The target was a PASTA domain-containing protein from Streptomyces: MRKGPILTLATVIALLALSQHAGKQTAELPDLHGMTLRRAQLTAREAGFRQLAGEDALGRHRVPLAGTHWTVCSQQPPPARHGITTLVTVRVVKTNERCPNPLTVGR

The starting antibody Fv, with heavy (H:) and light (L:) chains each numbered sequentially, was: VH: EVQLVESGAEVKKPGSSVKVSCKASGGTFSYRPMSWVRQAPGQGLEWMGRIYPGSGSTRYAQKFQGRVTITADESTSTAYMELSSLRSEDTAVYYCARREFHGATDIRDYWGQGTTVTVSS VL: QSALTQPASVSGSLGQSVTISCTGTSSDIGGDDYVSWYQQHPGKAPNLMIHDTNRLSGVSNRFSGSKSGNTASLTISGLQAEDEADYYCSSLTSATTLVFGGGTKLTVL

Folding the sequences together gives this model.
Amino acid sequence: MRKGPILTLATVIALLALSQHAGKQTAELPDLHGMTLRRAQLTAREAGFRQLAGEDALGRHRVPLAGTHWTVCSQQPPPARHGITTLVTVRVVKTNERCPNPLTVGR
Amino acid sequence: EVQLVESGAEVKKPGSSVKVSCKASGGTFSYRPMSWVRQAPGQGLEWMGRIYPGSGSTRYAQKFQGRVTITADESTSTAYMELSSLRSEDTAVYYCARREFHGATDIRDYWGQGTTVTVSS
Amino acid sequence: QSALTQPASVSGSLGQSVTISCTGTSSDIGGDDYVSWYQQHPGKAPNLMIHDTNRLSGVSNRFSGSKSGNTASLTISGLQAEDEADYYCSSLTSATTLVFGGGTKLTVL
Repeated sequence: MRKGPILTLATVIALLALSQHAGKQTAELPDLHGMTLRRAQLTAREAGFRQLAGEDALGRHRVPLAGTHWTVCSQQPPPARHGITTLVTVRVVKTNERCPNPLTVGR
Repeated sequence: EVQLVESGAEVKKPGSSVKVSCKASGGTFSYRPMSWVRQAPGQGLEWMGRIYPGSGSTRYAQKFQGRVTITADESTSTAYMELSSLRSEDTAVYYCARREFHGATDIRDYWGQGTTVTVSS
Repeated sequence: QSALTQPASVSGSLGQSVTISCTGTSSDIGGDDYVSWYQQHPGKAPNLMIHDTNRLSGVSNRFSGSKSGNTASLTISGLQAEDEADYYCSSLTSATTLVFGGGTKLTVL
């Protein structure tokens, strides 16, 4: 008989239950508009959210690293209570760029 | 365009409370913070706190923690600031203020006309 | 939260330049957040002049803002009589609260 680590059905059920419980915790997501990308990341983390991603609002595929050069134009999801595992996405521009007009962009 | 209209001047006795209103027109009331700033005669600007009207989430300056309550009513687009246990040093002009962003360089700053609160015995 | 330190007054002659300082900590000015500058004439609400290094629409190019470390600066070149006013800086803190400086009275000589 071979001996090795075995996940029992009870262990698998416990791990699934813990995962589901963690996914049900919620926190208040603030309005990140007008913040620097770094401030938005820190603010979301302090509010309890695990992940925040920045995306180039102008569609130029620039990689927005945390720092003082990027300003938040919009966020998803909007300010409200959300699950803490929700990915927060902010659309960002560089400091001297204009945010896209919501009426003309539609996205 | 955003316009902020505050309630009228108030005269209060020490120990009482005052509640100032700020009605917003235009813009996106629920998604952006509304701040309250006061200025005593001959003194500087003091930030008191702010609310995110959609969530009701508030932050207060340490100096006012425990005495200030900021609320909002989305159905009327009105924010409120209530200051309790008033003292003569709370005599000031109270402003509501909101900033709209259309990009890093396209910023619009909106202030109410100010509400004079006088605390005298 | 901490107050931002500004000189109580500064003065300059017509046509000269002045700089108004605003000193805080790594939790406010020294962070990555933008600093705002306001001009206030007597009896009026504050008027936003500068957000970070950007002038608002209608603000003269004689006004400029900068930041280094824990200190932000407002520079006014080519001083004119109408520049005589009170000036305030503000910053968002790491606790997501706003703070103002104590204000600086600019006198134009």

Nothing here was measured; every structure was predicted, and every binding outcome was inferred from those models.

The first candidate carried L:D33A, at a CDR-L1 aspartate that formed a salt bridge with target R39. It ranked lower than the starting design, which remained the incumbent. The variant could not be placed reliably, but losing the charge opposite R39 was the likely cost.

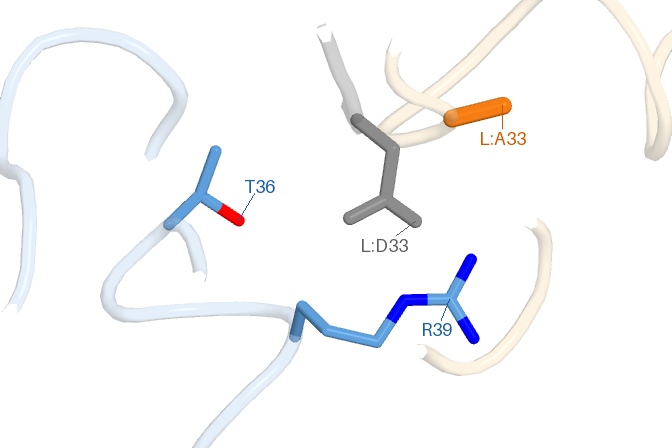
L:D33A overlaid on the earlier pose, with the old side chain gray, the new one orange and target T36 and R39 blue. Throughout, dashed lines are the polar contacts of just the one model drawn; a bond that most other predictions lack is treated as absent in the text.

Next, H:S55Y and H:A104E enlarged two residues that grazed target E28 and T71, respectively. The result was a predicted loss. No dependable pose emerged, so neither the tyrosine's bulk nor the glutamate's charge could be singled out.

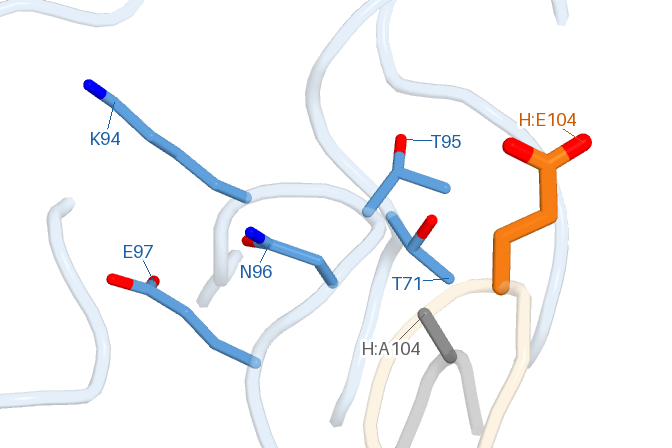
H:A104E near target T71 and K94 to E97.

H:Y52K replaced a CDR-H2 tyrosine resting on target P30. This candidate scored below the incumbent. Its placement was uncertain, but aromatic rings stack well on proline, and a flexible, charged lysine was probably a poor substitute.

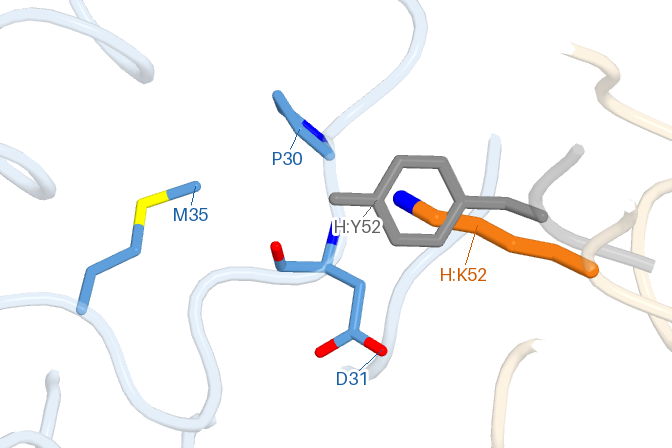
H:Y52K with target P30, D31 and M35.

In CDR-H3, H:G103K added a side chain where glycine had only brushed target C99. The variant was predicted to bind more weakly, and its contacts were unresolved. Lysine may have crowded the site or restricted a turn that needed glycine.

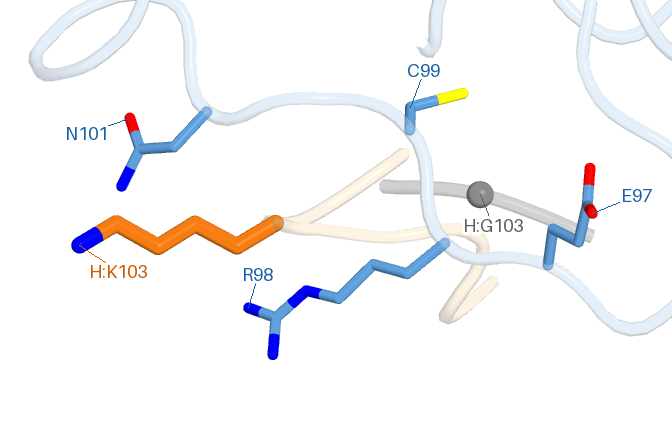
H:G103K overlaid on the earlier pose, near target E97, R98 and C99.

H:D106E lengthened an acidic CDR-H3 residue that had no consistent target contact. It ranked lower and gave no trustworthy pose. The contacts did not explain the loss.

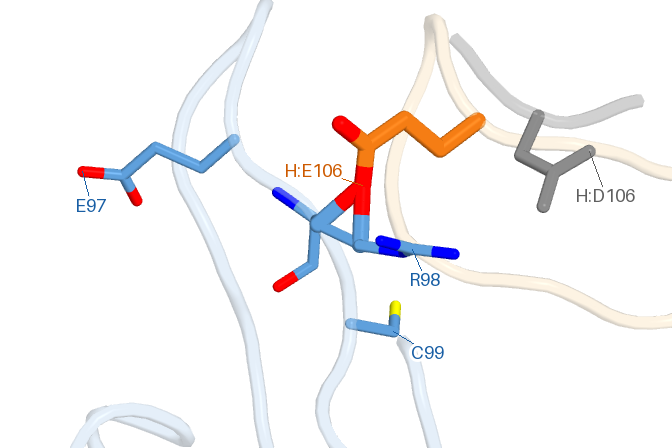
H:D106E with target E97, R98 and C99.

With H:Y52T, the ring on target P30 gave way to a short, neutral side chain. This was a predicted loss, again without a secure pose. Since both lysine and threonine fell short, the missing ring seemed a better explanation than charge.

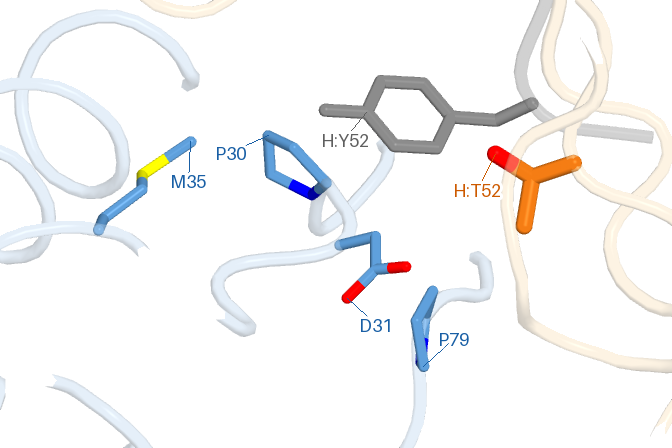
H:Y52T with target P30, D31, M35 and P79.

The next candidate combined H:A104V, at the alanine grazing target T71, with L:T96A, at a CDR-L3 threonine lacking a steady partner. The pair scored below the incumbent. The model was too uncertain to show which mutation was responsible.

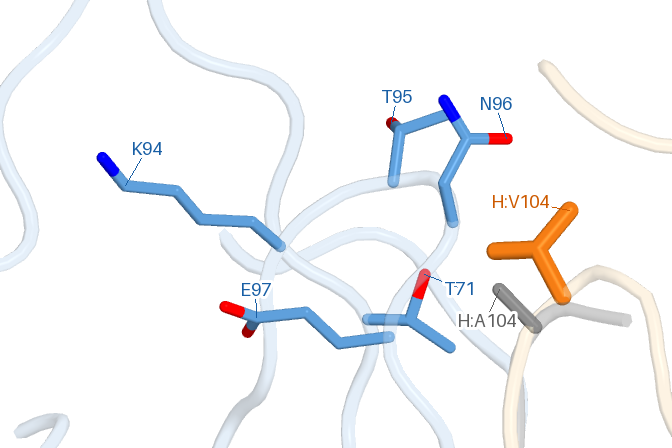
H:A104V in the double mutant, near target T71 and K94 to E97.

H:A104V was then tried alone, at the same light contact with target T71. It ranked higher and became the incumbent. The valine only skimmed target C99, but hydrogen bonds appeared from the L:D32 backbone to target H69 and from L:D33 to target T36. The branched side chain may therefore have helped by reseating the Fv. The comparison also implicated L:T96A in the preceding loss.

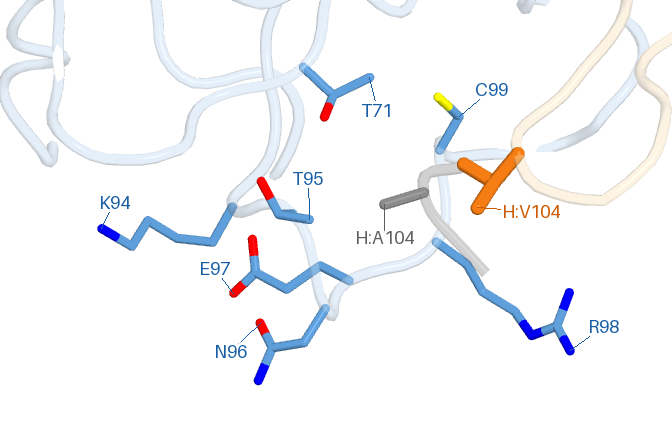
H:A104V alone, with target T71 and K94 to C99.

On that background came L:D32L and L:T96L. In the incumbent, the aspartate lay against target T36, G67 and H69, hydrogen bonding to T36 and H69, while the threonine now touched target R39. The predicted gain was large, and both mutations were carried forward.

L:L32 settled against target R38 and L42 and made a backbone hydrogen bond to target T36, while L:L96 met target L42 and E46. The bond from L:D33 to target T36 disappeared, as did a contact between H:S57 and target E46. Two leucines converging on a helix leucine suggested a small hydrophobic cluster worth more than those losses, although neither mutation could be credited separately.

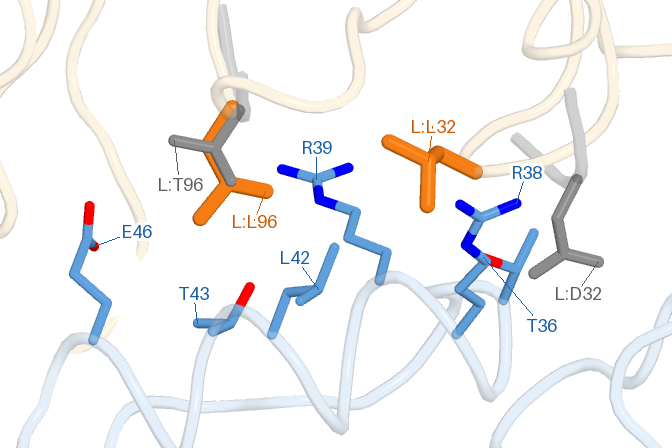
L:D32L and L:T96L, with the old binder overlaid on the new pose, near target T36, R38, R39, L42 and E46.

H:G54A added a methyl group to a CDR-H2 glycine that scarcely reached target E28. Predicted to bind more tightly, this candidate took over as incumbent. Both the alanine and H:Y31 now packed against E28, so the methyl probably filled a small gap and helped settle the neighboring loop.

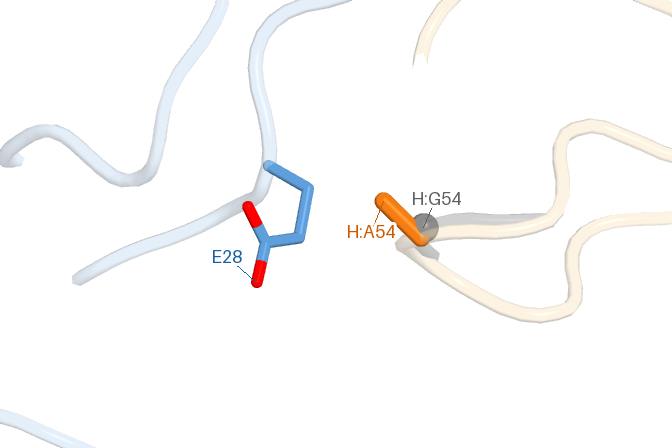
H:G54A beside target E28.

H:Y31G removed a CDR-H1 ring that contacted target E28, P30, P79 and A80. The tyrosine also hydrogen bonded to E28 and, backbone to backbone, to target D31. The candidate ranked far lower and had no reliable pose. Glycine could supply none of that side-chain packing, and its flexibility may have loosened the backbone pairing too.

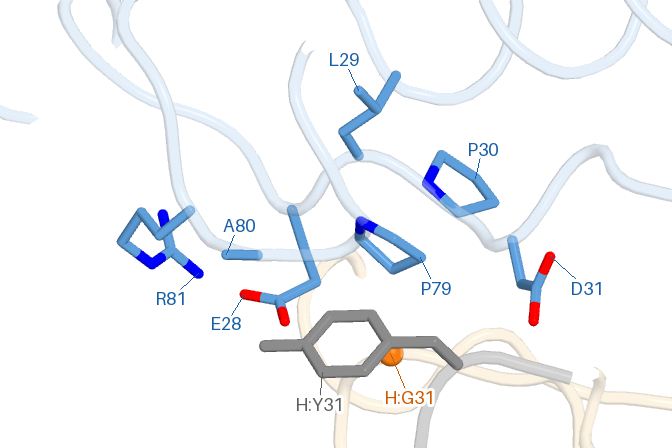
H:Y31G with target E28 to D31 and P79 to R81.

H:R59E reversed the charge of a CDR-H2 arginine salt-bridged to target E46. A large predicted loss followed. The Fv adopted a different pose, in which the glutamate had no stable partner. Trading attraction to E46 for repulsion was the likely cause.

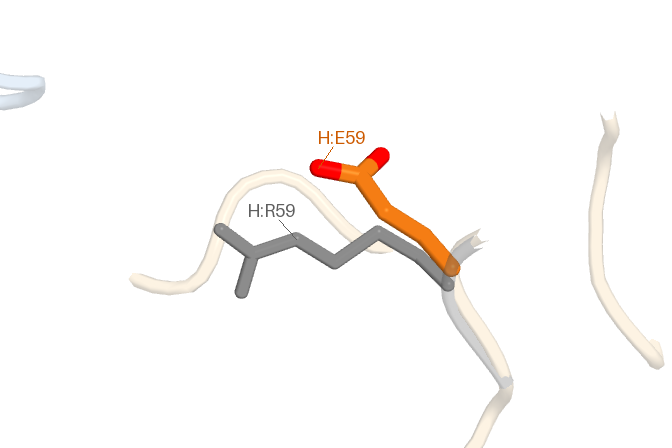
H:R59E, with the old binder overlaid on the new pose and no target residue near enough to draw.

H:R50G removed the other arginine paired with target E46. It scored far below the incumbent. The glycine made no lasting contact, and H:S55 lost its packing against target E28. Apparently one arginine could not cover for the other, though glycine may also have destabilized the base of CDR-H2.

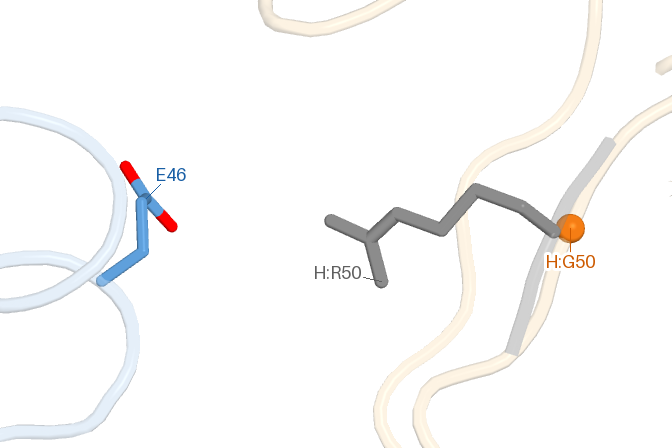
H:R50G with target E46.

Two aromatic positions changed together in H:Y52W and H:F101S. The tyrosine had rested on target P30, and the phenylalanine on target H33, G34, T71 and C99. This candidate was predicted to bind more weakly. Tryptophan kept P30 and also reached target M35 and T43, but serine merely grazed H33 and G34, and H:Y31 came off P30. The lost phenylalanine packing plausibly outweighed the added contacts, although the larger tryptophan may have carried its own cost.

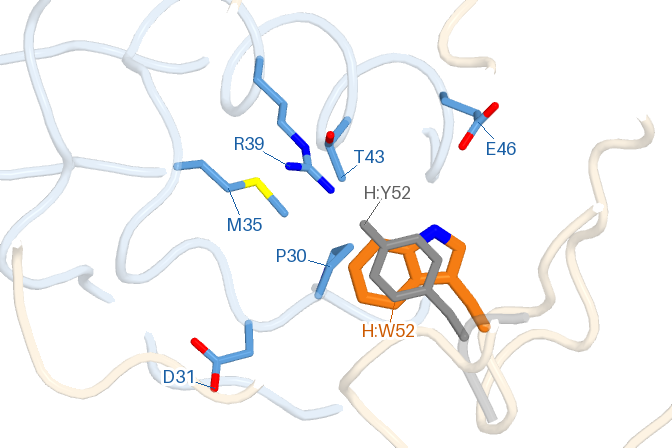
H:Y52W with target P30, M35 and T43 among its neighbors.

L:N54Q extended a CDR-L2 asparagine that skimmed target T95 and N96, while L:L96R replaced the leucine against target L42 and E46. Together they ranked far lower, with no convincing pose. Arginine might have paired with E46, but that glutamate already had two such partners. Disrupted hydrophobic packing at L42 seemed the likelier effect, though L:N54Q could not be cleared.

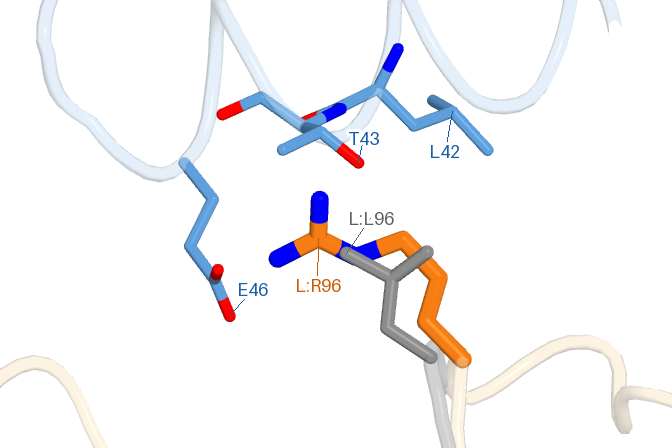
L:L96R overlaid on the earlier pose, near target L42, T43 and E46.

H:R32N replaced an arginine that packed and formed a salt bridge with target D31, and L:G31S accompanied it at a glycine lightly touching target R38 and T68. The predicted loss was large, and the new contacts could not be read. Neutral asparagine could not keep the salt bridge, and serine may have strained CDR-L1; either could have contributed.

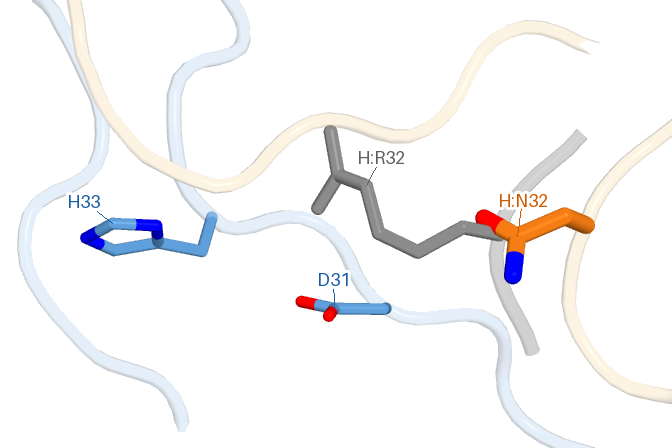
H:R32N with target D31 and H33.

H:A54F and L:N54L put larger hydrophobic groups at the alanine against target E28 and the asparagine near target T95 and N96. The candidate scored far below the incumbent and could not be positioned with confidence. A space that suited a methyl may have been too small for a ring, or leucine may have been ill matched to its polar neighbors.

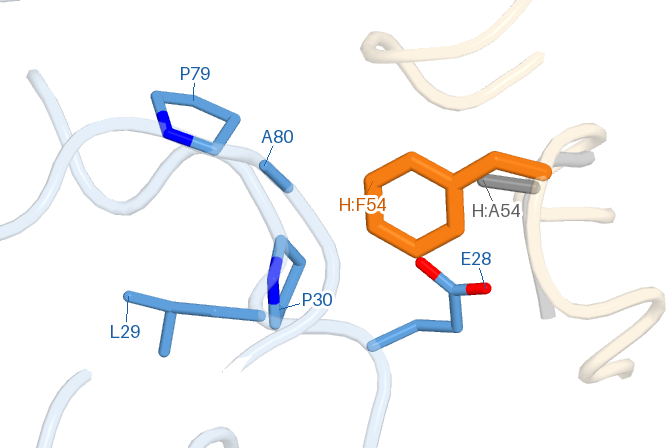
H:A54F with target E28 to P30, P79 and A80.

The best design carried H:G54A, H:A104V, L:D32L and L:T96L, ranked far higher than the start, and had a confidently predicted interface: VH: EVQLVESGAEVKKPGSSVKVSCKASGGTFSYRPMSWVRQAPGQGLEWMGRIYPASGSTRYAQKFQGRVTITADESTSTAYMELSSLRSEDTAVYYCARREFHGVTDIRDYWGQGTTVTVSS VL: QSALTQPASVSGSLGQSVTISCTGTSSDIGGLDYVSWYQQHPGKAPNLMIHDTNRLSGVSNRFSGSKSGNTASLTISGLQAEDEADYYCSSLTSALTLVFGGGTKLTVL

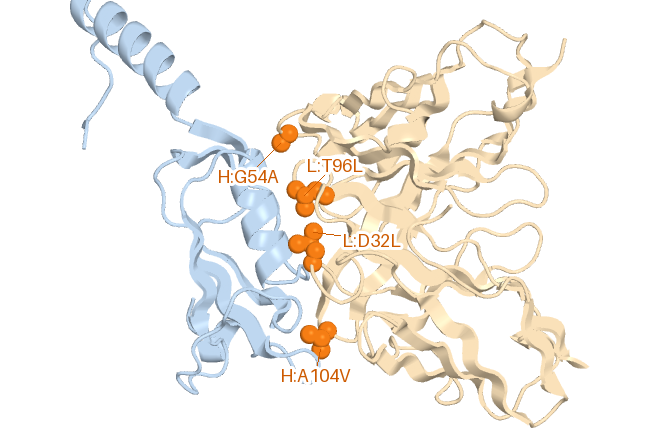
The final complex, with the target pale blue, the binder pale orange and side chains differing from the start as orange spheres.

Against this target, the predictions favored aromatic rings on the loops: H:Y31 across target E28, P30, P79 and A80, H:Y52 on P30, and probably H:F101 over target H33, G34, T71 and C99. They also favored complementary charges, with H:R50 and H:R59 on target E46, L:D33 on target R39 and, less certainly, H:R32 on target D31. L:Y34, which was never varied, added hydrogen bonds to target T71 and T95.

Around those anchors, the predicted gains came from modest aliphatic side chains: H:A54 beside target E28, H:V104 against target T71, and the pair L:L32 and L:L96 around target L42. The changes to avoid, by these predictions, were removing the rings, neutralizing or reversing the salt bridges, and putting long charged or bulky residues at small positions such as H:G103 and perhaps H:A54.